# Side-chain changes in a minibinder against an Immunity protein 35 domain

The binder covered a largely nonpolar surface, formed by an extended loop and a neighbouring helix, on an Immunity protein 35 domain-containing protein from Streptomycetaceae. All structures and binding effects described here were computed by a predictive model, and none was measured at the bench.

Target sequence: MIDREFAVRLVESQLEHQSPGQLRVAQVEEHELVWIVSYQSVEYMRTGDPAQMLVGTGPFLVDRVDGGLYSIGVLASTSGAWEADYRTRIRKTATRTAVDDLHDGLRRTTAARGRIFAMHDLRHKVPALTHPEVIEYITALQSGAVPARLVAISSRALVPELDPVLGVRTVQAGQHTTG

Starting binder, 68 residues: SSLTFLILPEHMEEFVELLEVLFKERGMPEEAAELIKKAKEAVKNEDYESAKKYLNELIKIFFEMLKQ

Modelled complex:
């Protein structure tokens, strides 16, 4: 586990690289997944002069497992939108997706009400699918695995793209690499 | 003396959006709506000096609103 002191040193190094002598770590908050490291101008911390107070800036995040360094903007921080994005894209700890829920629902509808109702339901939930694609989707779902091409369409419909302003941005990936 | 905050250029877009949300929640004054438009345009054009000015004006308006 990455400790608080390591997280502070990592962020202080990053701040010195980005803005030499200008910014320092001000606060560290413990979170289940990360250290949340807020920073402030050196001048404000030294003098208390409100004119030197940094505003509109979101914190760094330091992964507590692998030490990966990320940043979020002030809107992502304030709204909490960063956390779901972090779990899904960075930690990849979600055990089910909205597509898995869609597939389970379509299987239930097929069993209970038949293929025609399942095709209607799929078309309603994923209007980007063409009529032939809906037929292919339901047929493949009954006999095995839905083709990746079609899964990509349902994923785009069910997992809205996060506005980049709200997303977690990677500064330095953690030590885990896949060979 | 007037109160002016430090705002980093790379964070201005997110801050304009935050202020827009905060104003909408409390009732957007006409002056704030116009400054938000100007701030967004200034950020888009990479005119960070003007964007900083508009953002600081928005902060002042928001604080005045909180006093009431």
């Amino acid at each position: 586990m990455i400790d608080r002191e390591f997280a502070v040193r990592l962020v202080e190094s990053q701040l010195e690289h980005q803005s030499p002598g200008q910014l320092r770590v001000a606060q560290v908050e413990e979170h289940e997944l990360v250290w949340i490291v807020s920073y402030q101008s050196v001048e404000y911390m030294r003098t208390g002069d409100p004119a030197q107070m940094l505003v509109g800036t979101g914190p760094f995040l330091v992964d507590r497992v692998d030490g990966g360094l990320y940043s979020i903007g002030v809107l992502a921080s304030t709204s909490g939108a960063w956390e779901a994005d972090y779990r899904t894209r960075i930690r990849k700890t979600a055990t089910r997706t909205a597509v898995d829920d869609l597939h389970d629902g379509l299987r239930r509808t097929t069993a209970a009400r038949g293929r025609i109702f399942a095709m209607h339901d799929l078309r309603h939930k994923v209007p980007a699918l063409t009529h032939p694609e809906v037929i292919e989707y339901i047929t493949a779902l009954q006999s095995g695995a839905v083709p990746a091409r079609l899964v990509a369409i349902s994923s785009r419909a069910l997992v809205p793209e996060l506005d980049p302003v709200l997303g977690v941005r990677t500064v330095q990936a953690g030590q885990h690499t896949t060979g | 003396s007037s109160l002016t905050f430090l705002i980093l250029p790379e964070h201005m877009e997110e801050f304009v959006e935050l202020l827009e949300v905060l104003f909408k929640e409390r009732g957007m004054p006409e002056e704030a709506a116009e400054l938000i438009k100007k701030a967004k345009e200034a950020v888009k054009n990479e005119d960070y000096e003007s964007a900083k000015k508009y953002l600081n004006e928005l902060i002042k308006i928001f604080f005045e609103m909180l006093k009431q």

The binder's N-terminal loop ran along target Pro50 and Met53 to Val55. Its first helix continued past target Gly56 and Thr57 to Gly73, Val74, Leu75 and Thr78, with Val165 and Arg169 alongside.

## The helix near target Arg169

The first variant combined three binder changes: leucine 8 to tryptophan, glutamate 14 to tryptophan and phenylalanine 15 to tyrosine. Leu8 had touched target Leu54, Phe15 had covered target Val55 and Gly56, and Glu14 had met target Gly73 and Val165 while forming a salt bridge with Arg169. The result was a large predicted loss. The binder could not be placed reliably, and the effects of the three changes could not be separated.

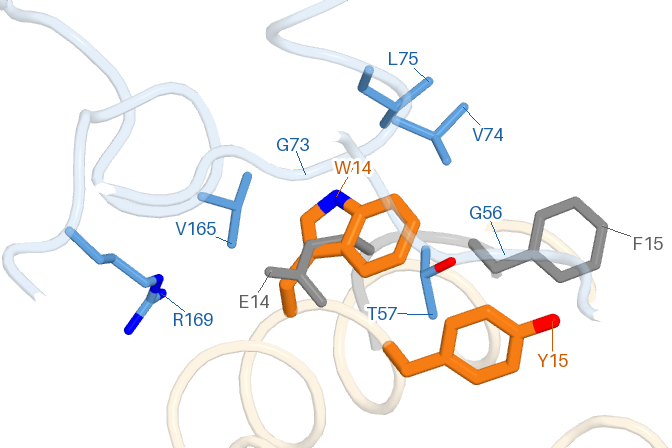
Glutamate 14 to tryptophan and phenylalanine 15 to tyrosine near target Gly56, Gly73 and Arg169, with old side chains gray, new ones orange and target residues blue. Throughout, dashed lines are the polar contacts of just the one model drawn; the text follows the consensus of the predictions, so the two can differ.

Glutamate 14 to tryptophan was then tried alone, replacing the partner of target Arg169. Predicted affinity decreased sharply, and the binding position was uncertain. This change was thus damaging by itself, probably through lost charge, added bulk or both.

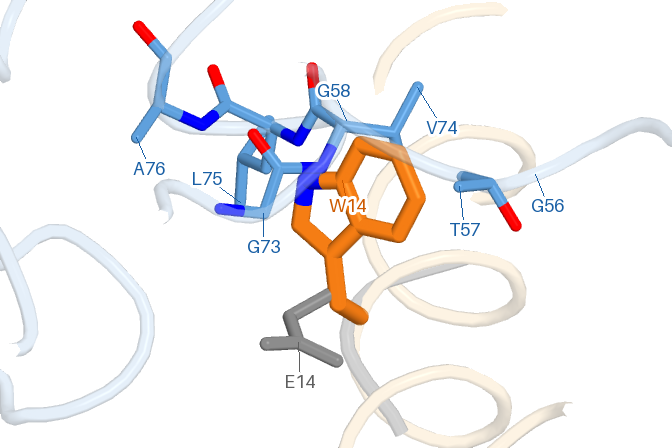
Glutamate 14 to tryptophan, overlaid on the earlier pose near target Gly73, Val74 and Leu75.

Glutamate 14 to leucine exchanged the same salt-bridging residue for a nonpolar one of similar size. This variant too was predicted to bind far more weakly, with no dependable pose. Because leucine added little bulk, the missing negative charge was the likelier cause.

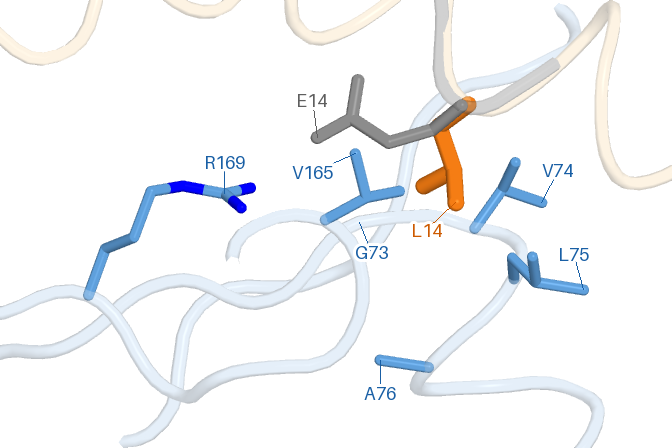
Glutamate 14 to leucine, overlaid on the earlier pose near target Gly73, Val165 and Arg169.

## The patches around target Leu75 and Leu54

Binder Leu18 rested against target Val74, Leu75 and Thr78. Changing leucine 18 to lysine brought a large predicted loss and left the complex poorly defined. Burying a charged amine against this mostly hydrophobic patch was probably costly.

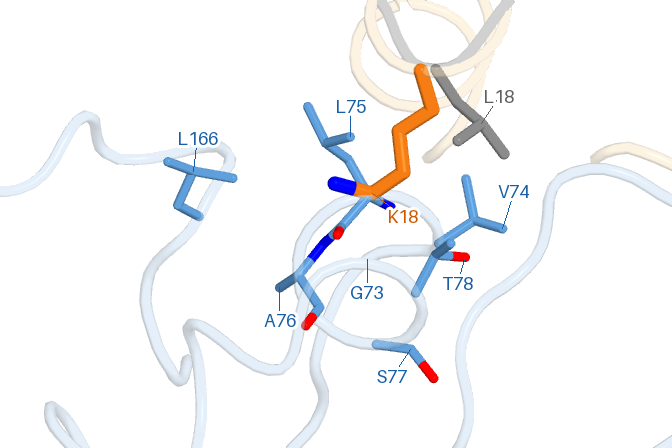
Leucine 18 to lysine, overlaid on the earlier pose near target Val74, Leu75 and Thr78.

Leucine 6 to aspartate altered a binder loop residue that touched target Leu54 and made backbone hydrogen bonds with Met53 and Val55. Predicted affinity decreased steeply, and no trustworthy arrangement emerged. Aspartate could in principle make the same backbone bonds, so the likely problem was a short, charged side chain where nonpolar cover had been.

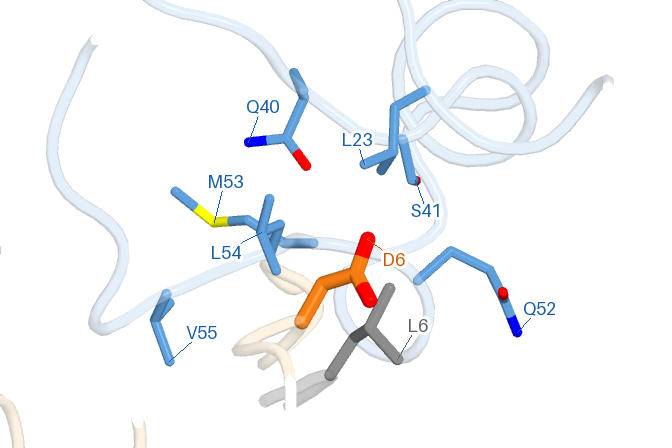
Leucine 6 to aspartate, overlaid on the earlier pose near target Met53, Leu54 and Val55.

Leucine 18 to tyrosine returned to the position facing target Val74, Leu75 and Thr78. The variant was predicted to bind more tightly and replaced the start as the working design. Tyr18 kept those partners, and binder Val21 now also reached target Leu75. The broad ring may have covered the patch more fully without bringing a charge to it.

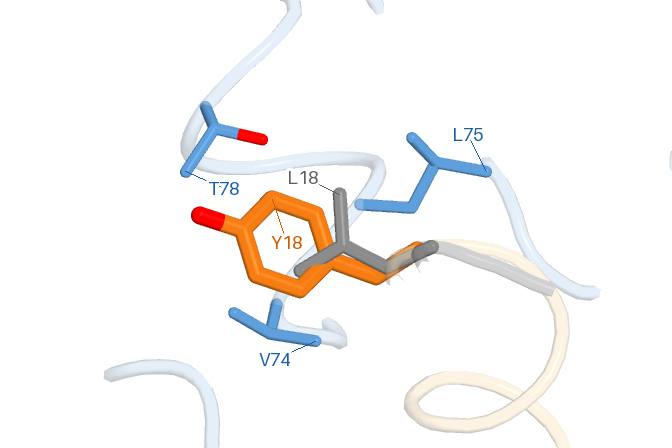
Leucine 18 to tyrosine beside target Val74, Leu75 and Thr78.

## The loop along target Met53 to Val55

With Tyr18 carried forward, leucine 6 to phenylalanine changed the side chain lying against target Leu54. It gave a predicted loss. Phe6 retained that contact and the backbone bonds, and also touched target Ser41, so the contacts did not explain the result.

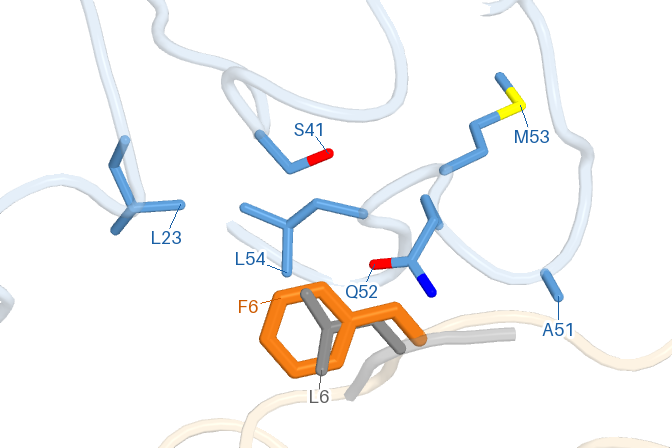
Leucine 6 to phenylalanine beside target Ser41, Met53 and Leu54.

Phenylalanine 5 to tyrosine added a hydroxyl to a binder ring that, in the working design, contacted target Pro50, Met53 and Val55. Predicted affinity was essentially unchanged, and Phe5 stayed. Tyr5 met the same residues, suggesting that the ring did the work and the hydroxyl was merely tolerated.

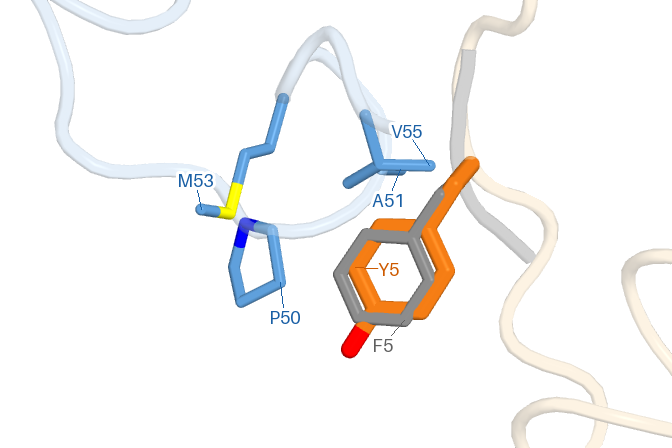
Phenylalanine 5 to tyrosine beside target Pro50, Met53 and Val55.

Isoleucine 7 to alanine shortened a binder side chain that leaned on target Val55. A large predicted loss followed, with no reliable placement on the target. A lone methyl group was probably too small to maintain the packing.

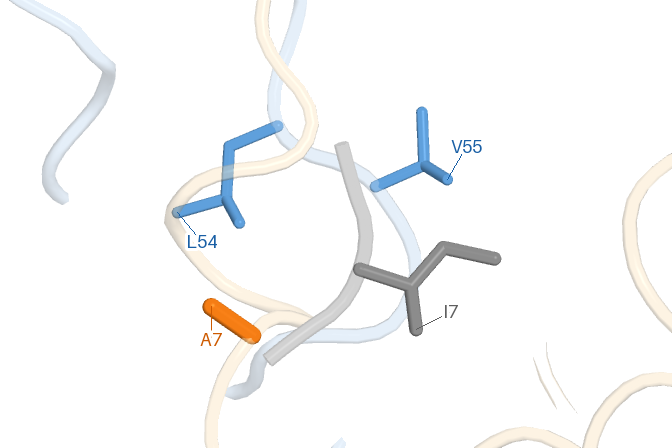
Isoleucine 7 to alanine, overlaid on the earlier pose near target Leu54 and Val55.

Isoleucine 7 to tyrosine instead enlarged this neighbour of target Val55. The variant was predicted to bind much more weakly, and its pose was again uncertain. Losses with both a smaller and a larger residue suggested a space closely fitted to isoleucine.

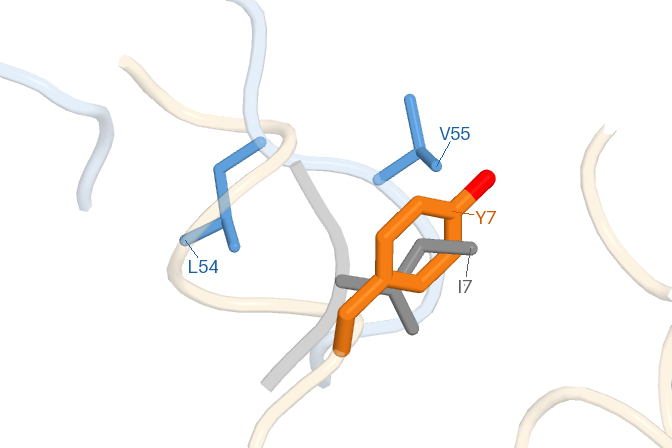
Isoleucine 7 to tyrosine, overlaid on the earlier pose near target Leu54 and Val55.

## The edge around target Val165

The next variant joined leucine 8 to isoleucine with glutamate 13 to threonine and glutamate 17 to methionine. In the working design, Leu8 touched target Leu54 and both glutamates touched target Val165. Predicted affinity increased, and all three changes were carried forward.

Binder Ile8 still met target Leu54, Thr13 made no consistent contact, and Met17 lay against target Leu75 and Val165. Methionine may have suited these nonpolar neighbours while removing a negative charge that, in the starting design, sat near target Asp163. No change was tested alone, however, so the gain belonged to the set.

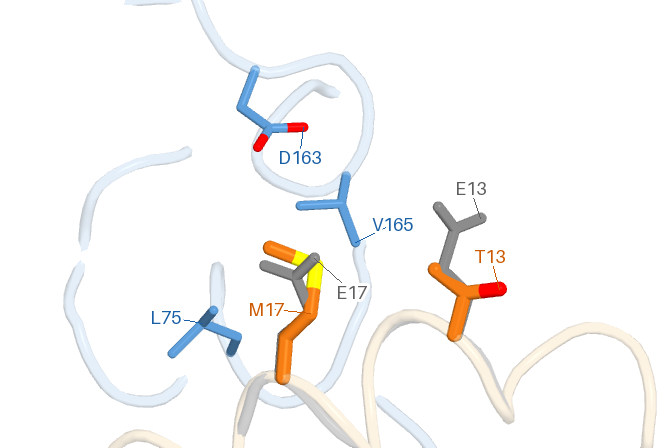
Glutamate 17 to methionine and glutamate 13 to threonine near target Leu75, Asp163 and Val165.

Glutamate 14 to aspartate shortened the binder's acidic residue beside target Gly73, Val165 and Arg169. This produced a predicted gain, and Asp14 entered the working design. It kept the Gly73 contact and the salt bridge to Arg169 but no longer touched Val165. The shorter side chain may have held the same charge in place with less flexibility to give up on binding.

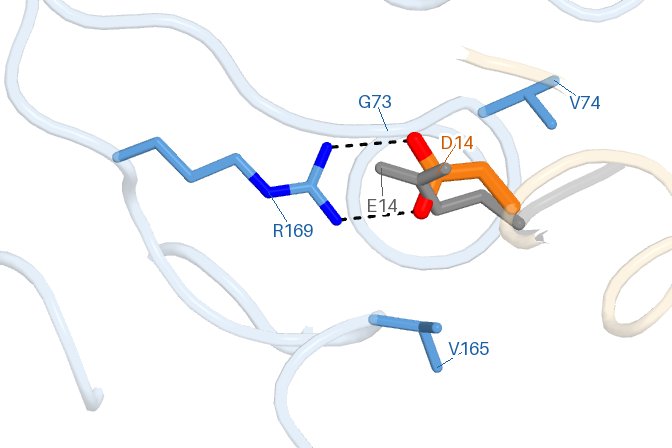
Glutamate 14 to aspartate beside target Gly73, Val165 and Arg169.

## The surface at target Val55 and Gly56

Phenylalanine 5 to methionine, phenylalanine 15 to tyrosine and valine 21 to methionine were made together. Binder Phe5 had contacted target Met53 and Val55, Phe15 target Val55 and Gly56, and Val21 target Leu75. Predicted affinity decreased greatly, leaving no dependable complex to inspect. Tyr15 had also appeared in the first variant, so its hydroxyl was a possible cause, but neither variant isolated it.

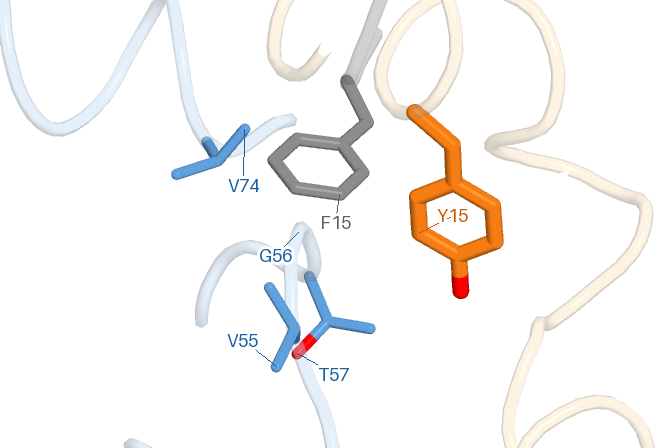
Phenylalanine 15 to tyrosine near target Val55, Gly56 and Thr57.

Phenylalanine 15 to isoleucine, made alone, replaced the ring over target Val55 and Gly56 with a branched side chain. The predicted loss was large. Ile15 still touched Gly56 but no longer reached Val55. Glycine leaves its backbone exposed, and a flat ring probably lay across it while spanning to the valine in a way isoleucine could not.

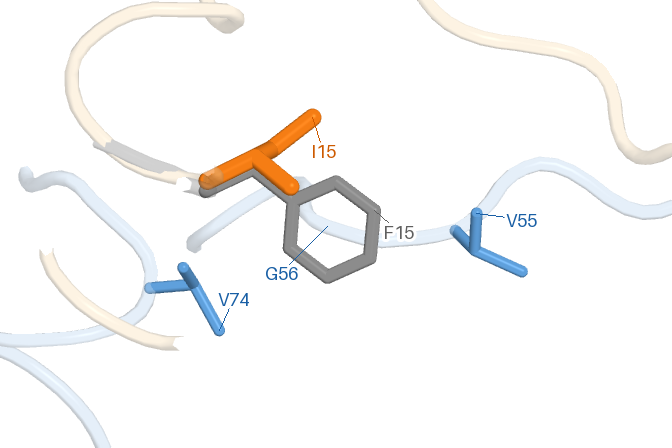
Phenylalanine 15 to isoleucine beside target Val55, Gly56 and Val74.

## The rim near target Gln52 and Pro50

Leucine 6 to tyrosine revisited the backbone-bonded binder residue next to target Leu54. Predicted affinity stayed about level, and Leu6 was retained. Tyr6 preserved the existing interactions, touched target Ser41 and Gln52, and formed a hydrogen bond with target Gln22. That bond may have offset whatever cost the ring carried in the phenylalanine variant.

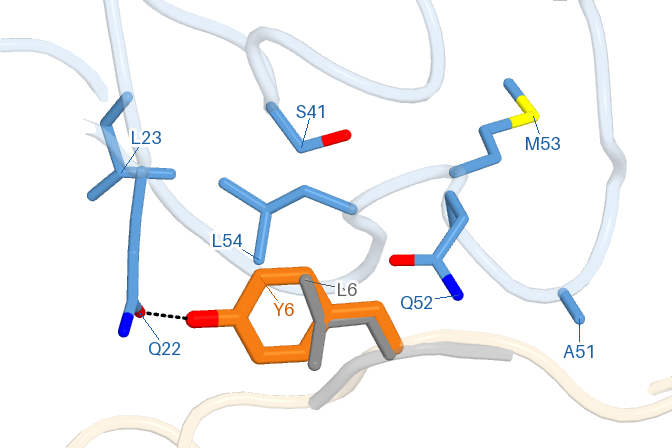
Leucine 6 to tyrosine beside target Gln22, Ser41, Gln52 and Leu54.

Leucine 3 to phenylalanine changed a binder residue whose only partner was target Pro50. There was no appreciable predicted gain or loss, so Leu3 remained. Phe3 likewise touched only Pro50, suggesting that either hydrophobic side chain served at this rim position.

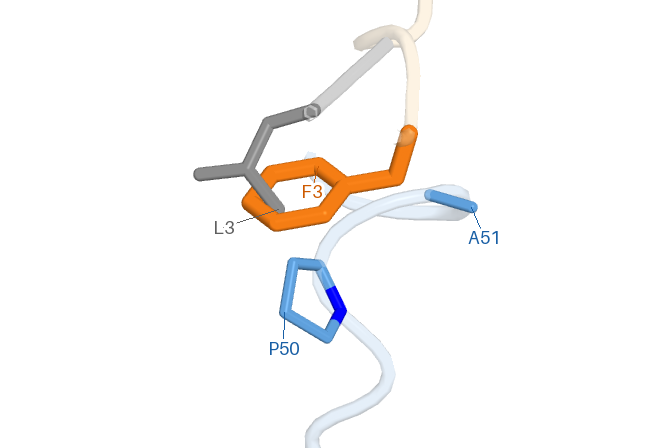
Leucine 3 to phenylalanine beside target Pro50 and Ala51.

## The whole interface

The best design overall differed from the start by Ile8, Thr13, Asp14, Met17 and Tyr18. It was predicted to bind far more tightly than the start, and its interface was modelled with confidence.

Final binder: SSLTFLIIPEHMTDFVMYLEVLFKERGMPEEAAELIKKAKEAVKNEDYESAKKYLNELIKIFFEMLKQ

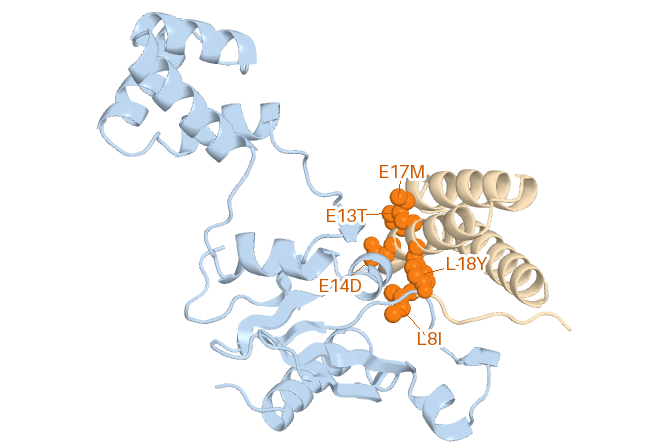
The whole final complex, with the target pale blue, the binder pale orange and side chains that differ from the start as orange spheres.

Along target Met53 to Val55, the predictions favored a hydrophobic binder loop held by backbone hydrogen bonds at position 6. Leucine or tyrosine suited that position, phenylalanine less so and aspartate poorly. Position 7 favored isoleucine over both alanine and tyrosine. Position 5 accepted phenylalanine or tyrosine, position 3 accepted leucine or phenylalanine, and Ile8 covered target Leu54.

On the binder's helix, they favored an acid at position 14, preferably aspartate, for target Arg169; phenylalanine at 15 over target Val55 and Gly56; and tyrosine at 18 against target Val74, Leu75 and Thr78. In the final model, binder His11 also hydrogen-bonded to target Thr57, Met17 touched target Val165 and Val21 touched target Leu75, though their separate contributions were untested. By these predictions, the things to avoid were removing the charge at 14, introducing one at 6 or 18, resizing the side chain at 7 and giving up the ring at 15.